Scientist: A loop methionine stands out at this site, ringed by the binder's aromatic side chains. It belongs to a phage tail assembly chaperone (TAC) from the Terrabacteria group, possibly just one domain.

The target sequence is: MINDIRPKTITINLDRERHLKFDLNAFAELEEIYGDFETAMNEMTKGSIKAVRAILWAGLVHEDDSLTIKQVGSMTDMSNISYVVETISKAISEAMPKVDEKNA

The starting nanobody is: QVKLEESGGGSVQTGGSLRLTCAASGRTDSIAWMGWFRQAPGKEREFVSGIFMLDQETGYADSVKGRFTISRDNAKNTVDLQMNSLKPEDTAIYYCAALEIDLNRRPLEVETYWGQGTQVTVSS

This is the structural model for those sequences.
Amino acid sequence: MINDIRPKTITINLDRERHLKFDLNAFAELEEIYGDFETAMNEMTKGSIKAVRAILWAGLVHEDDSLTIKQVGSMTDMSNISYVVETISKAISEAMPKVDEKNA
Amino acid sequence: QVKLEESGGGSVQTGGSLRLTCAASGRTDSIAWMGWFRQAPGKEREFVSGIFMLDQETGYADSVKGRFTISRDNAKNTVDLQMNSLKPEDTAIYYCAALEIDLNRRPLEVETYWGQGTQVTVSS
């Protein structure tokens, strides 16, 4: 029986240890800002720090709903951006089922 | 693959200026960020400056703010680092770096590419 459909959290060290999770609310928040999740992802891959910060924020709000994108922005800068993007990538992968793996 | 090639290094006296250029080639349409790091003898590599390719947000290490300016040419995959008011402490090998994010992979593939480095020497 394979029944683990819930996203796992990924630890990210920012101002303190925090835990990323891209749940349905995270996707809804990004949809509201960008129209859809794939647009937010496209903006990040094209080099938008605003998109990186919004995606990061959406993944943190499940644990701390008082965070704003501006506060999350103060936790990211050019010196840690590669680490932040890599960690976001891992968390998104945990939230999205693999394309070639389906329950029948 | 992304290849990075630095140019513009050399020797100048204190107070002088140099302009470094980094040219990216190969698979460049997924480059999200480009920037410069430097490494002096016996020290660890440190961040100098960077630019986000879409929104063009820039950042600088505190030690170079007000003296160095990073810019990019939108028509080309190049970034320049204008270095003014150079000090002996700026002597280092300067490395170009580029962050690639590949949207066509699951999980997203994130890769940092490095140039071979260019020497900057600032004499008293």

Colleague: That is target Met78, numbering each chain sequentially rather than by an antibody scheme. Every structure and outcome here is predicted, not measured. Each candidate is compared with the template, the best design so far. Edited residues are the binder's, and the partners they touch are the target's.

Scientist: In CDR2, Phe52 lies against Gly47, Ile49, Met78 and Ile81. Could Phe52→Met give a tighter hold?

Colleague: Yes, a tighter hold is predicted, and this becomes the template. Met52 keeps those partners and adds Ser48, though binder Leu54 loses Glu43. A flexible chain probably fits between the target's loops better than a rigid ring.

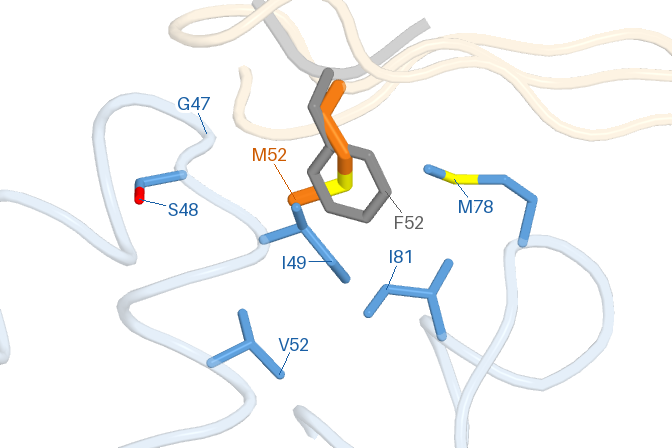
Phe52→Met near target Gly47, Ile49, Met78 and Ile81, with the old side chain gray, the new orange and the target blue. In every panel, a dashed line is a polar contact in that particular model; the description keeps to bonds found in a majority of the models.

Scientist: Ile31 in CDR1 grazes Thr45 and Lys46. Asp55 in CDR2 touches Ser48 and hydrogen-bonds to the Gly47 and Ile49 backbones. Do Ile31→Val and Asp55→Thr sacrifice strength?

Colleague: Yes, predicted strength collapses, and no reliable bound structure emerges. I suspect losing aspartate's grip on the loop, but the edits aren't separated.

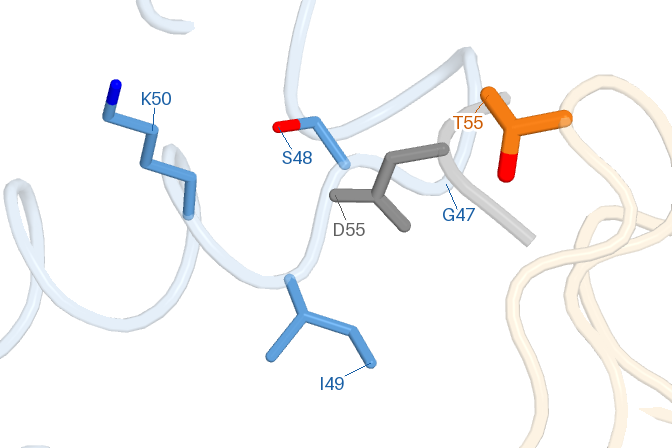
Asp55→Thr beside target Gly47, Ser48 and Ile49.

Scientist: Ala32 in CDR1 touches Thr45, and Leu99 in CDR3 covers Ser82 and Val85. Do Ala32→His and Leu99→Thr improve or spoil binding?

Colleague: They tend to spoil predicted binding. His32 adds Val85, while Thr99 leaves it and hydrogen-bonds to Ser82. That bond may be poor compensation for leucine's nonpolar cover.

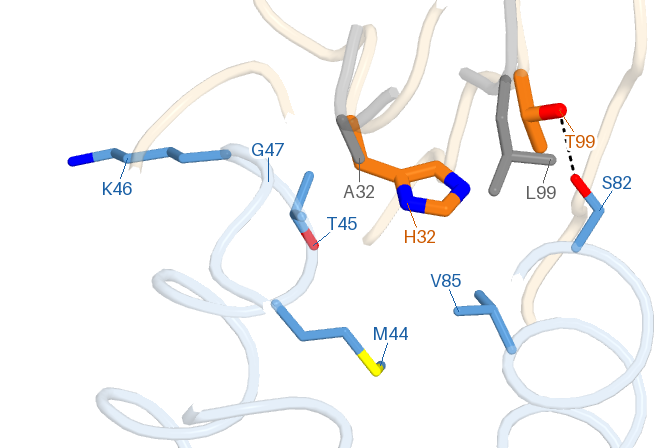
Ala32→His and Leu99→Thr near target Thr45, Ser82 and Val85.

Scientist: Leu54 rests on Lys46, Gly47 and Ser48, with backbone bonds to the first two. Leu108 in CDR3 skims Ser89, Ile92 and Ser93. Could Leu54→Gly with Leu108→Ile tighten the hold?

Colleague: Yes, the modelled hold tightens, and both enter the template. Gly54 keeps the backbone bonds without a side chain. Ile108 settles against Ser89 and Ile92, its backbone bonding to Ser93. An easier turn or a snugger helix contact could be responsible.

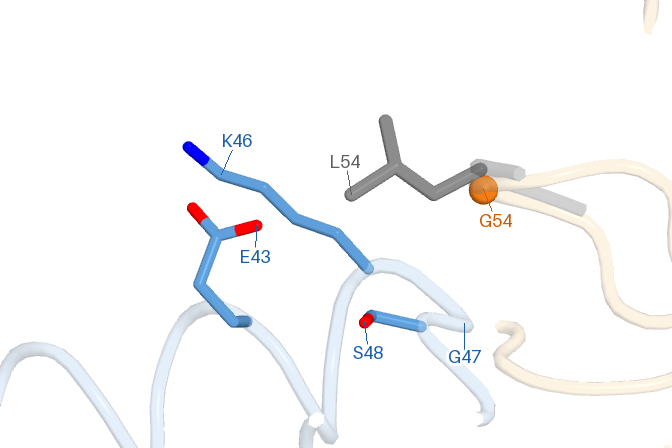
Leu54→Gly beside target Lys46, Gly47 and Ser48.

Scientist: Gly54 has those backbone bonds, and Gly59, also in CDR2, brushes Met78. Do Gly54→Tyr and Gly59→Leu cost strength?

Colleague: Yes, the predicted loss is severe, with no trustworthy docking. Either larger side chain might crowd the interface, although position 54 did accommodate leucine.

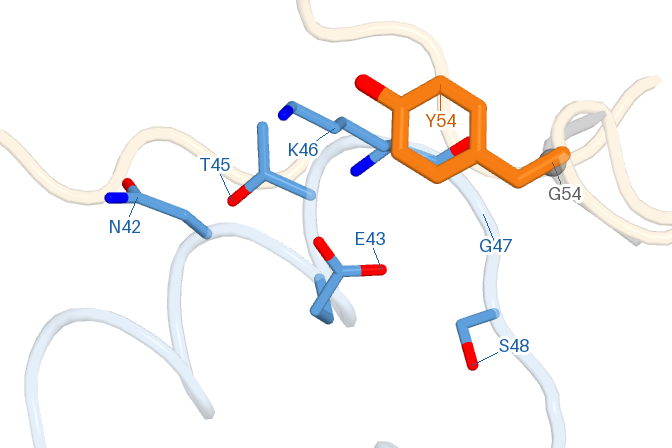
Gly54→Tyr laid onto the template's pose, near target Lys46, Gly47 and Ser48.

Scientist: Leu99 still covers Ser82 and Val85. Does Leu99→Val alone help or harm binding?

Colleague: It harms computed binding. Val99 keeps Ser82 but loses Val85, and a new bond from binder Thr112 to Ser82 doesn't make up the difference. Valine is apparently too short to span this stretch of helix.

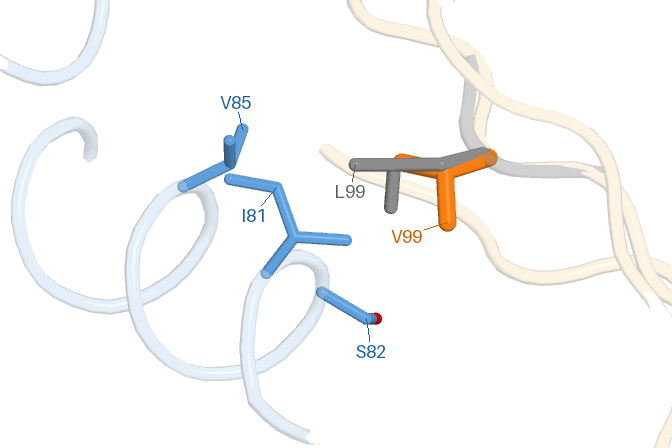
Leu99→Val near target Ser82 and Val85.

Scientist: Trp33 in CDR1 touches Ile81, and Leu103 in CDR3 touches Met41 and Asn42. Could Trp33→Phe and Leu103→Trp give a firmer grip?

Colleague: Yes, a firmer grip is expected, and the template takes both. Phe33 reaches Met78 as well as Ile81. Trp103 spreads over Glu38 and Met41 and hydrogen-bonds to Asn42. Tryptophan's broad ring and NH plausibly suit this partly polar helix face, though either edit could carry the gain.

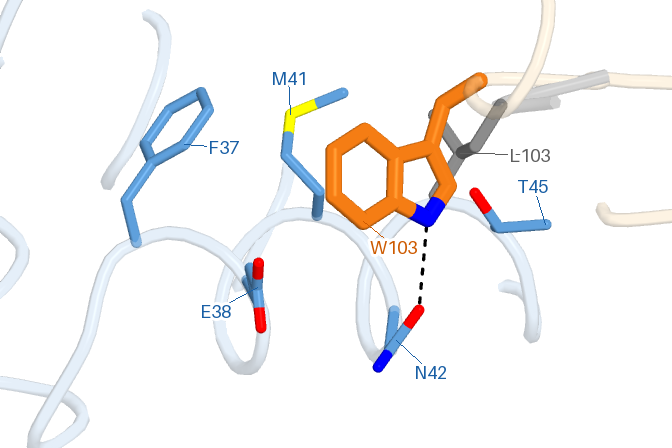
Leu103→Trp near target Glu38, Met41 and Asn42.

Scientist: Gly59 brushes Met78, while Ile101 in CDR3 sits among Met44, Thr45 and Val85. Do Gly59→Arg and Ile101→Thr sacrifice strength?

Colleague: Yes, heavily, by prediction. Arg59 meets Met78 but approaches the target's likewise positive Arg53. Thr101 loses Met44, and binder Trp103 leaves Glu38 and Asn42. Repulsion and lost nonpolar contact may both contribute.

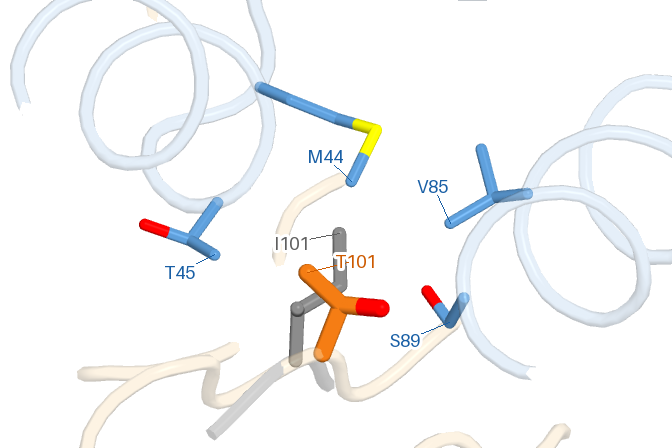
Ile101→Thr near target Met44, Thr45 and Val85.

Scientist: Gln56 in CDR2 has no lasting partner, and Pro107 in CDR3 skims Ser93. Do Gln56→Glu and Pro107→Lys improve or spoil binding?

Colleague: Seemingly neither, in the prediction, so the template stands. Glu56 stays free and Lys107 only grazes Met96, so both charges probably face solvent. Binder Ile108 trades Ile92 and its Ser93 bond for Met41.

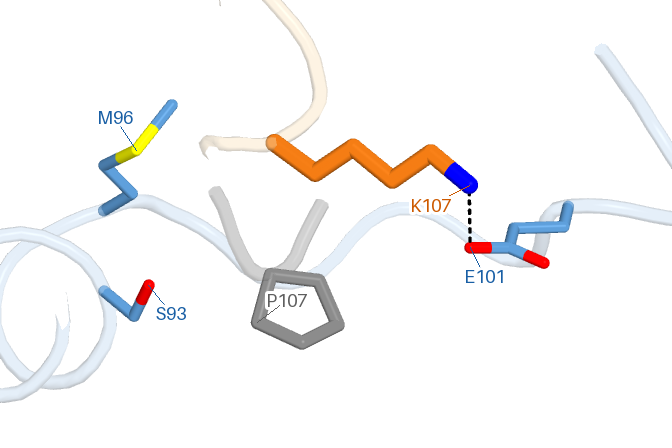
Pro107→Lys near target Ser93 and Met96.

Scientist: Met53 in CDR2 lightly touches Lys46 and Gly47, as Arg106 in CDR3 does Met96. Could Met53→Asp and Arg106→Lys tighten the hold?

Colleague: No, a looser hold is predicted. Asp53 keeps the same faint contacts, and Lys106 brushes Met96, Pro97 and Asp100. These contacts don't explain the drop.

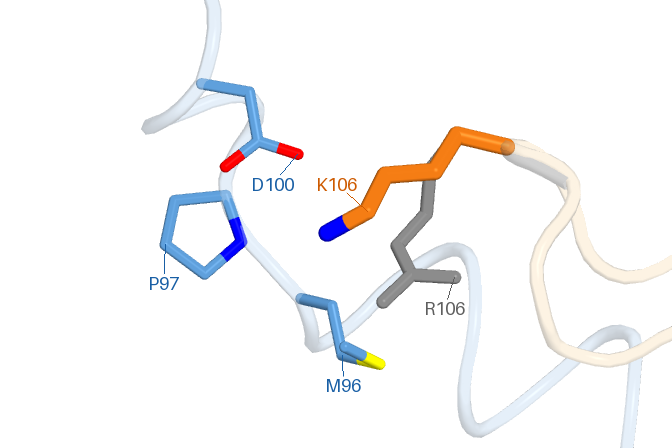
Arg106→Lys near target Met96, Pro97 and Asp100.

Scientist: Ile31 grazes Thr45 and Lys46, and Ala32 now skims Met44 through Gly47. Do Ile31→Met and Ala32→Ser give up strength?

Colleague: No, computed strength is preserved, though the template stays. Met31 remains peripheral, and Ser32 hydrogen-bonds to the Thr45 backbone. That bond may merely replace one to water.

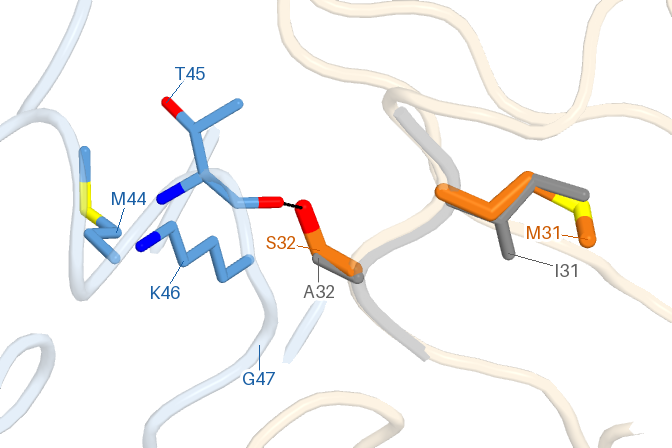
Ile31→Met and Ala32→Ser near target Thr45 and Lys46.

Scientist: Pro107 skims Ser93, and Thr112 in CDR3 skims Ser82 and Glu86. Do Pro107→Lys and Thr112→Asp help or harm?

Colleague: Predicted binding hardly moves, so neither is kept. Lys107 again grazes Met96. Asp112 bonds to Ser82 but nears the negative Glu86. Binder Arg105 gains a salt bridge to Glu38, while binder Ile108 swaps its Ser93 bond for contact with Met41. Gains and losses may cancel.

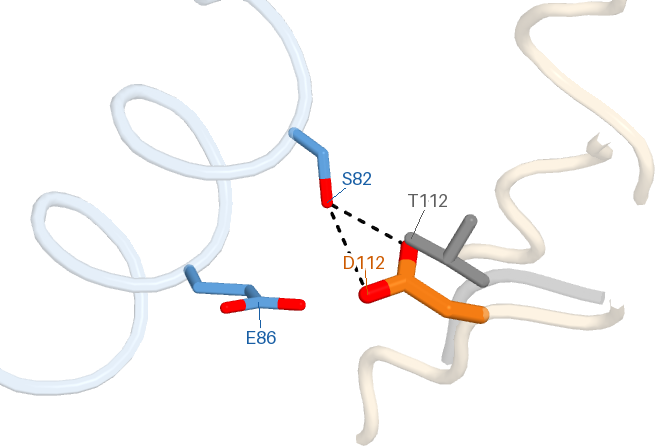
Thr112→Asp near target Ser82 and Glu86.

Scientist: With Gly59 brushing Met78 and Leu99 covering Ser82 and Val85, could Gly59→Arg plus Leu99→His strengthen the grip?

Colleague: No, the modelled grip is far weaker. Arg59 again meets Met78 near target Arg53, and His99 leaves both partners, only skimming Ile81. Binder Ile101 loses Met44, and Trp103 loses Glu38 and Asn42. Repulsion and a displaced CDR3 are both plausible causes.

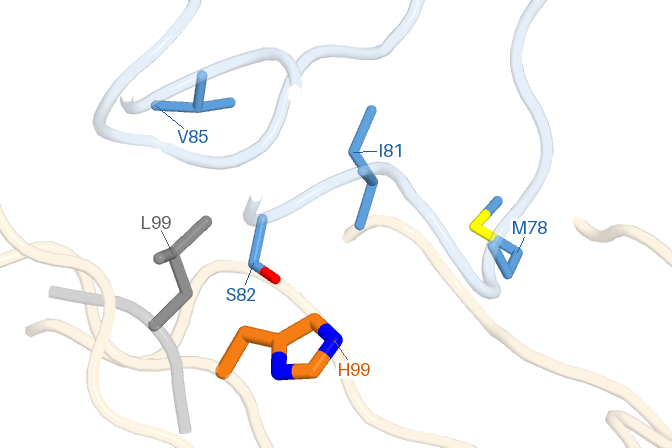
Leu99→His near target Ile81, Ser82 and Val85.

Scientist: Glu57 in CDR2 leans on Ile49, and Gly59 is just within reach of Met78. Do Glu57→Leu and Gly59→Asn sacrifice strength?

Colleague: Yes, some predicted strength goes. Leu57 only grazes Ile49 and Met78, while Asn59 presses against Met78. A greasier residue at 57 evidently needn't fit better, though the asparagine may share the blame.

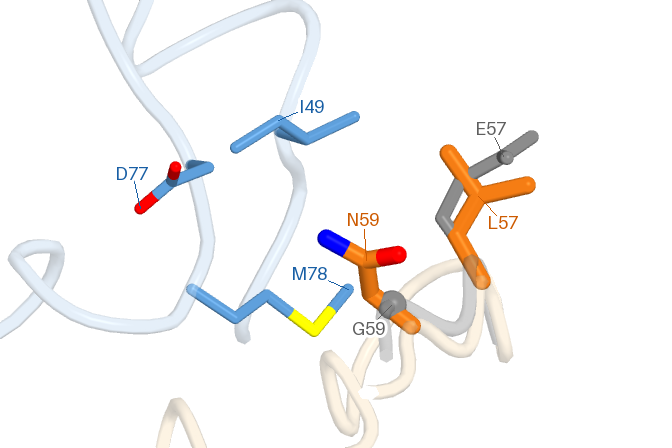
Glu57→Leu and Gly59→Asn near target Ile49 and Met78.

Scientist: Phe33 touches Met78 and Ile81, and Glu57 touches Ile49. Do Phe33→Leu and Glu57→Leu improve or spoil binding?

Colleague: They spoil it in the model. Leu57 keeps Ile49, but Leu33 loses Met78. Binder Met52 also loses Ile81, and binder Val110 loses Val85. The ring may support the surrounding packing, although Leu57 appears in both of these weaker candidates.

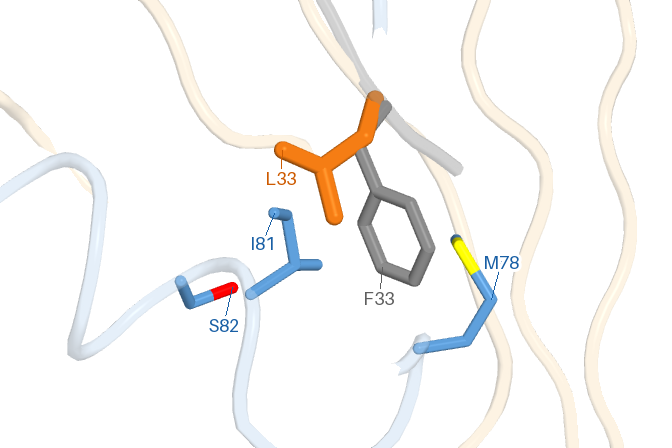
Phe33→Leu near target Met78 and Ile81.

Scientist: Asp102 in CDR3 has no consistent partner. Could Asp102→Arg give a tighter hold?

Colleague: No, the expected hold stays similar, and the template remains. Arg102 finds no partner either, so its charge probably matters little. Binder Trp103 and Ile108 lose their hydrogen bonds, while Ile108 gains Met41 and Thr112 bonds to Ser82.

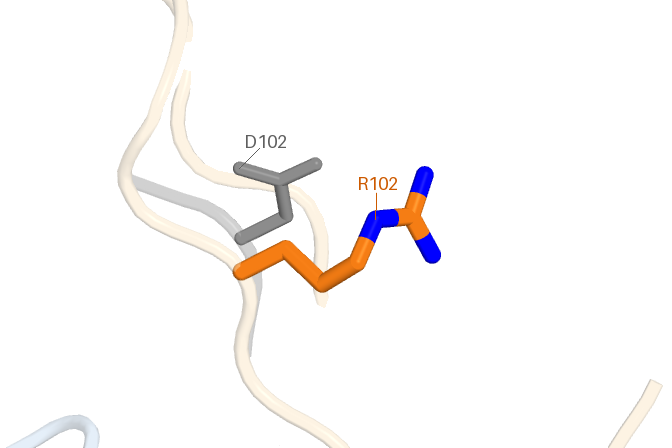
Asp102→Arg, with no target residue close enough to draw.

Scientist: Ser30 in CDR1 grazes Thr45, and Gly59 grazes Met78. Do Ser30→Ala and Gly59→Phe cost strength?

Colleague: Yes, predicted strength falls. Ala30 still grazes Thr45. Phe59 reaches Ile49 and Met78, but binder Met52 loses Ile81, so the ring may be wedging its neighbors out of place.

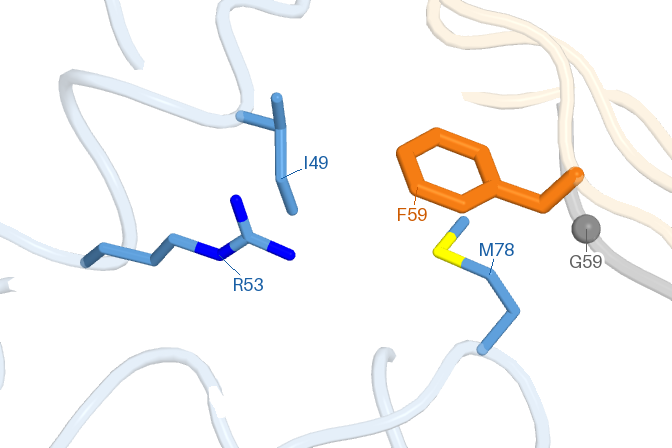
Gly59→Phe near target Ile49, Arg53 and Met78.

Scientist: Leu99 covers Ser82 and Val85. Ile108 touches Ser89 and Ile92 and bonds to Ser93. Do Leu99→Phe and Ile108→Val help or harm?

Colleague: They harm computed binding badly. Phe99 keeps its partners and adds Ile81, while Val108 loses only Ile92. An awkward ring or a shortened reach could contribute, but the contacts hardly explain so large a fall.

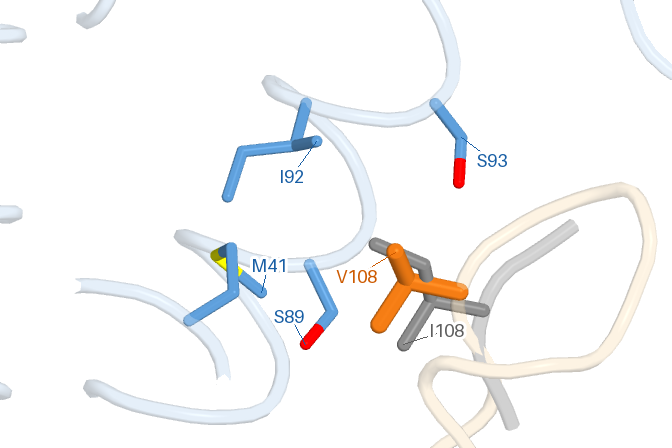
Ile108→Val near target Ser89, Ile92 and Ser93.

Scientist: Gly50 in CDR2 skims Met78, and Arg106 skims Met96. Could Gly50→Pro and Arg106→Gln tighten the hold?

Colleague: No, a much looser hold is predicted. Pro50 contacts Met78 and Gln106 bonds to the Ser93 backbone, but binder Phe33 shifts from Met78 to Ser82, and binder Leu99 loses Val85. Proline may distort its strand, though the pair isn't separated.

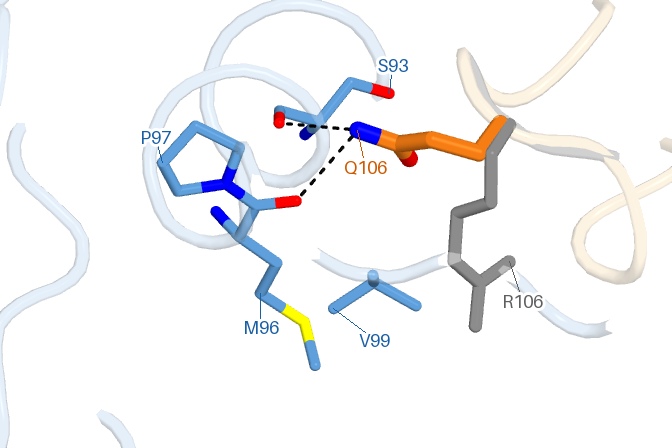
Arg106→Gln near target Ser93 and Met96.

Scientist: Which design comes out best overall?

Colleague: The one carrying Trp33→Phe, Phe52→Met, Leu54→Gly, Leu103→Trp and Leu108→Ile. Its interface is confidently modelled, and its predicted binding is far better than the start's.

Its sequence is: QVKLEESGGGSVQTGGSLRLTCAASGRTDSIAFMGWFRQAPGKEREFVSGIMMGDQETGYADSVKGRFTISRDNAKNTVDLQMNSLKPEDTAIYYCAALEIDWNRRPIEVETYWGQGTQVTVSS

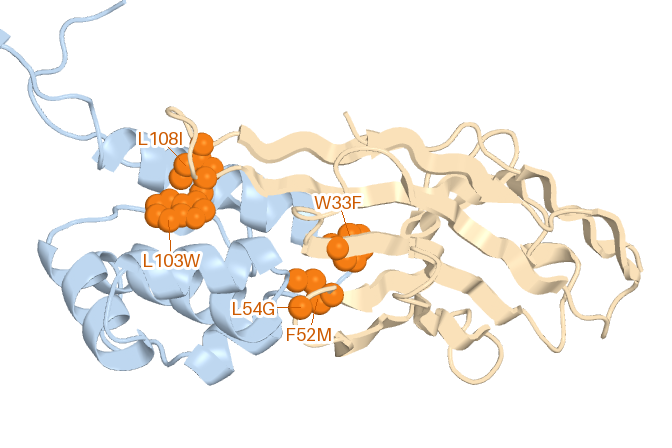
The final complex, with the target pale blue, the binder pale orange and the changed side chains as orange spheres.

Scientist: So what does this target want from a binder?

Colleague: The predictions favor well-fitted nonpolar side chains around target Met78: binder Phe33, framework Phe47 and a flexible Met52, which also reaches target Ile49 and Ile81. Binder Gly54 and Asp55 hydrogen-bond to the backbone of the loop around target Gly47, with binder Glu57 alongside.

On the helices, they favor binder Leu99, Ile101 and Val110 around target Val85, a large ring that can hydrogen-bond at binder 103, and Ile108 reaching target Ile92. Only Met52 and Leu99 are supported by single edits, so the rest is less certain.

They disfavor shortening Leu99, making 99 or 101 polar, and putting proline at 50. Every candidate replacing binder Gly59 fares worse, especially with leucine or with arginine, which nears target Arg53. Charge changes at binder 56, 102 and 107 bring little, and an extra hydrogen bond is no reason to give up close nonpolar packing.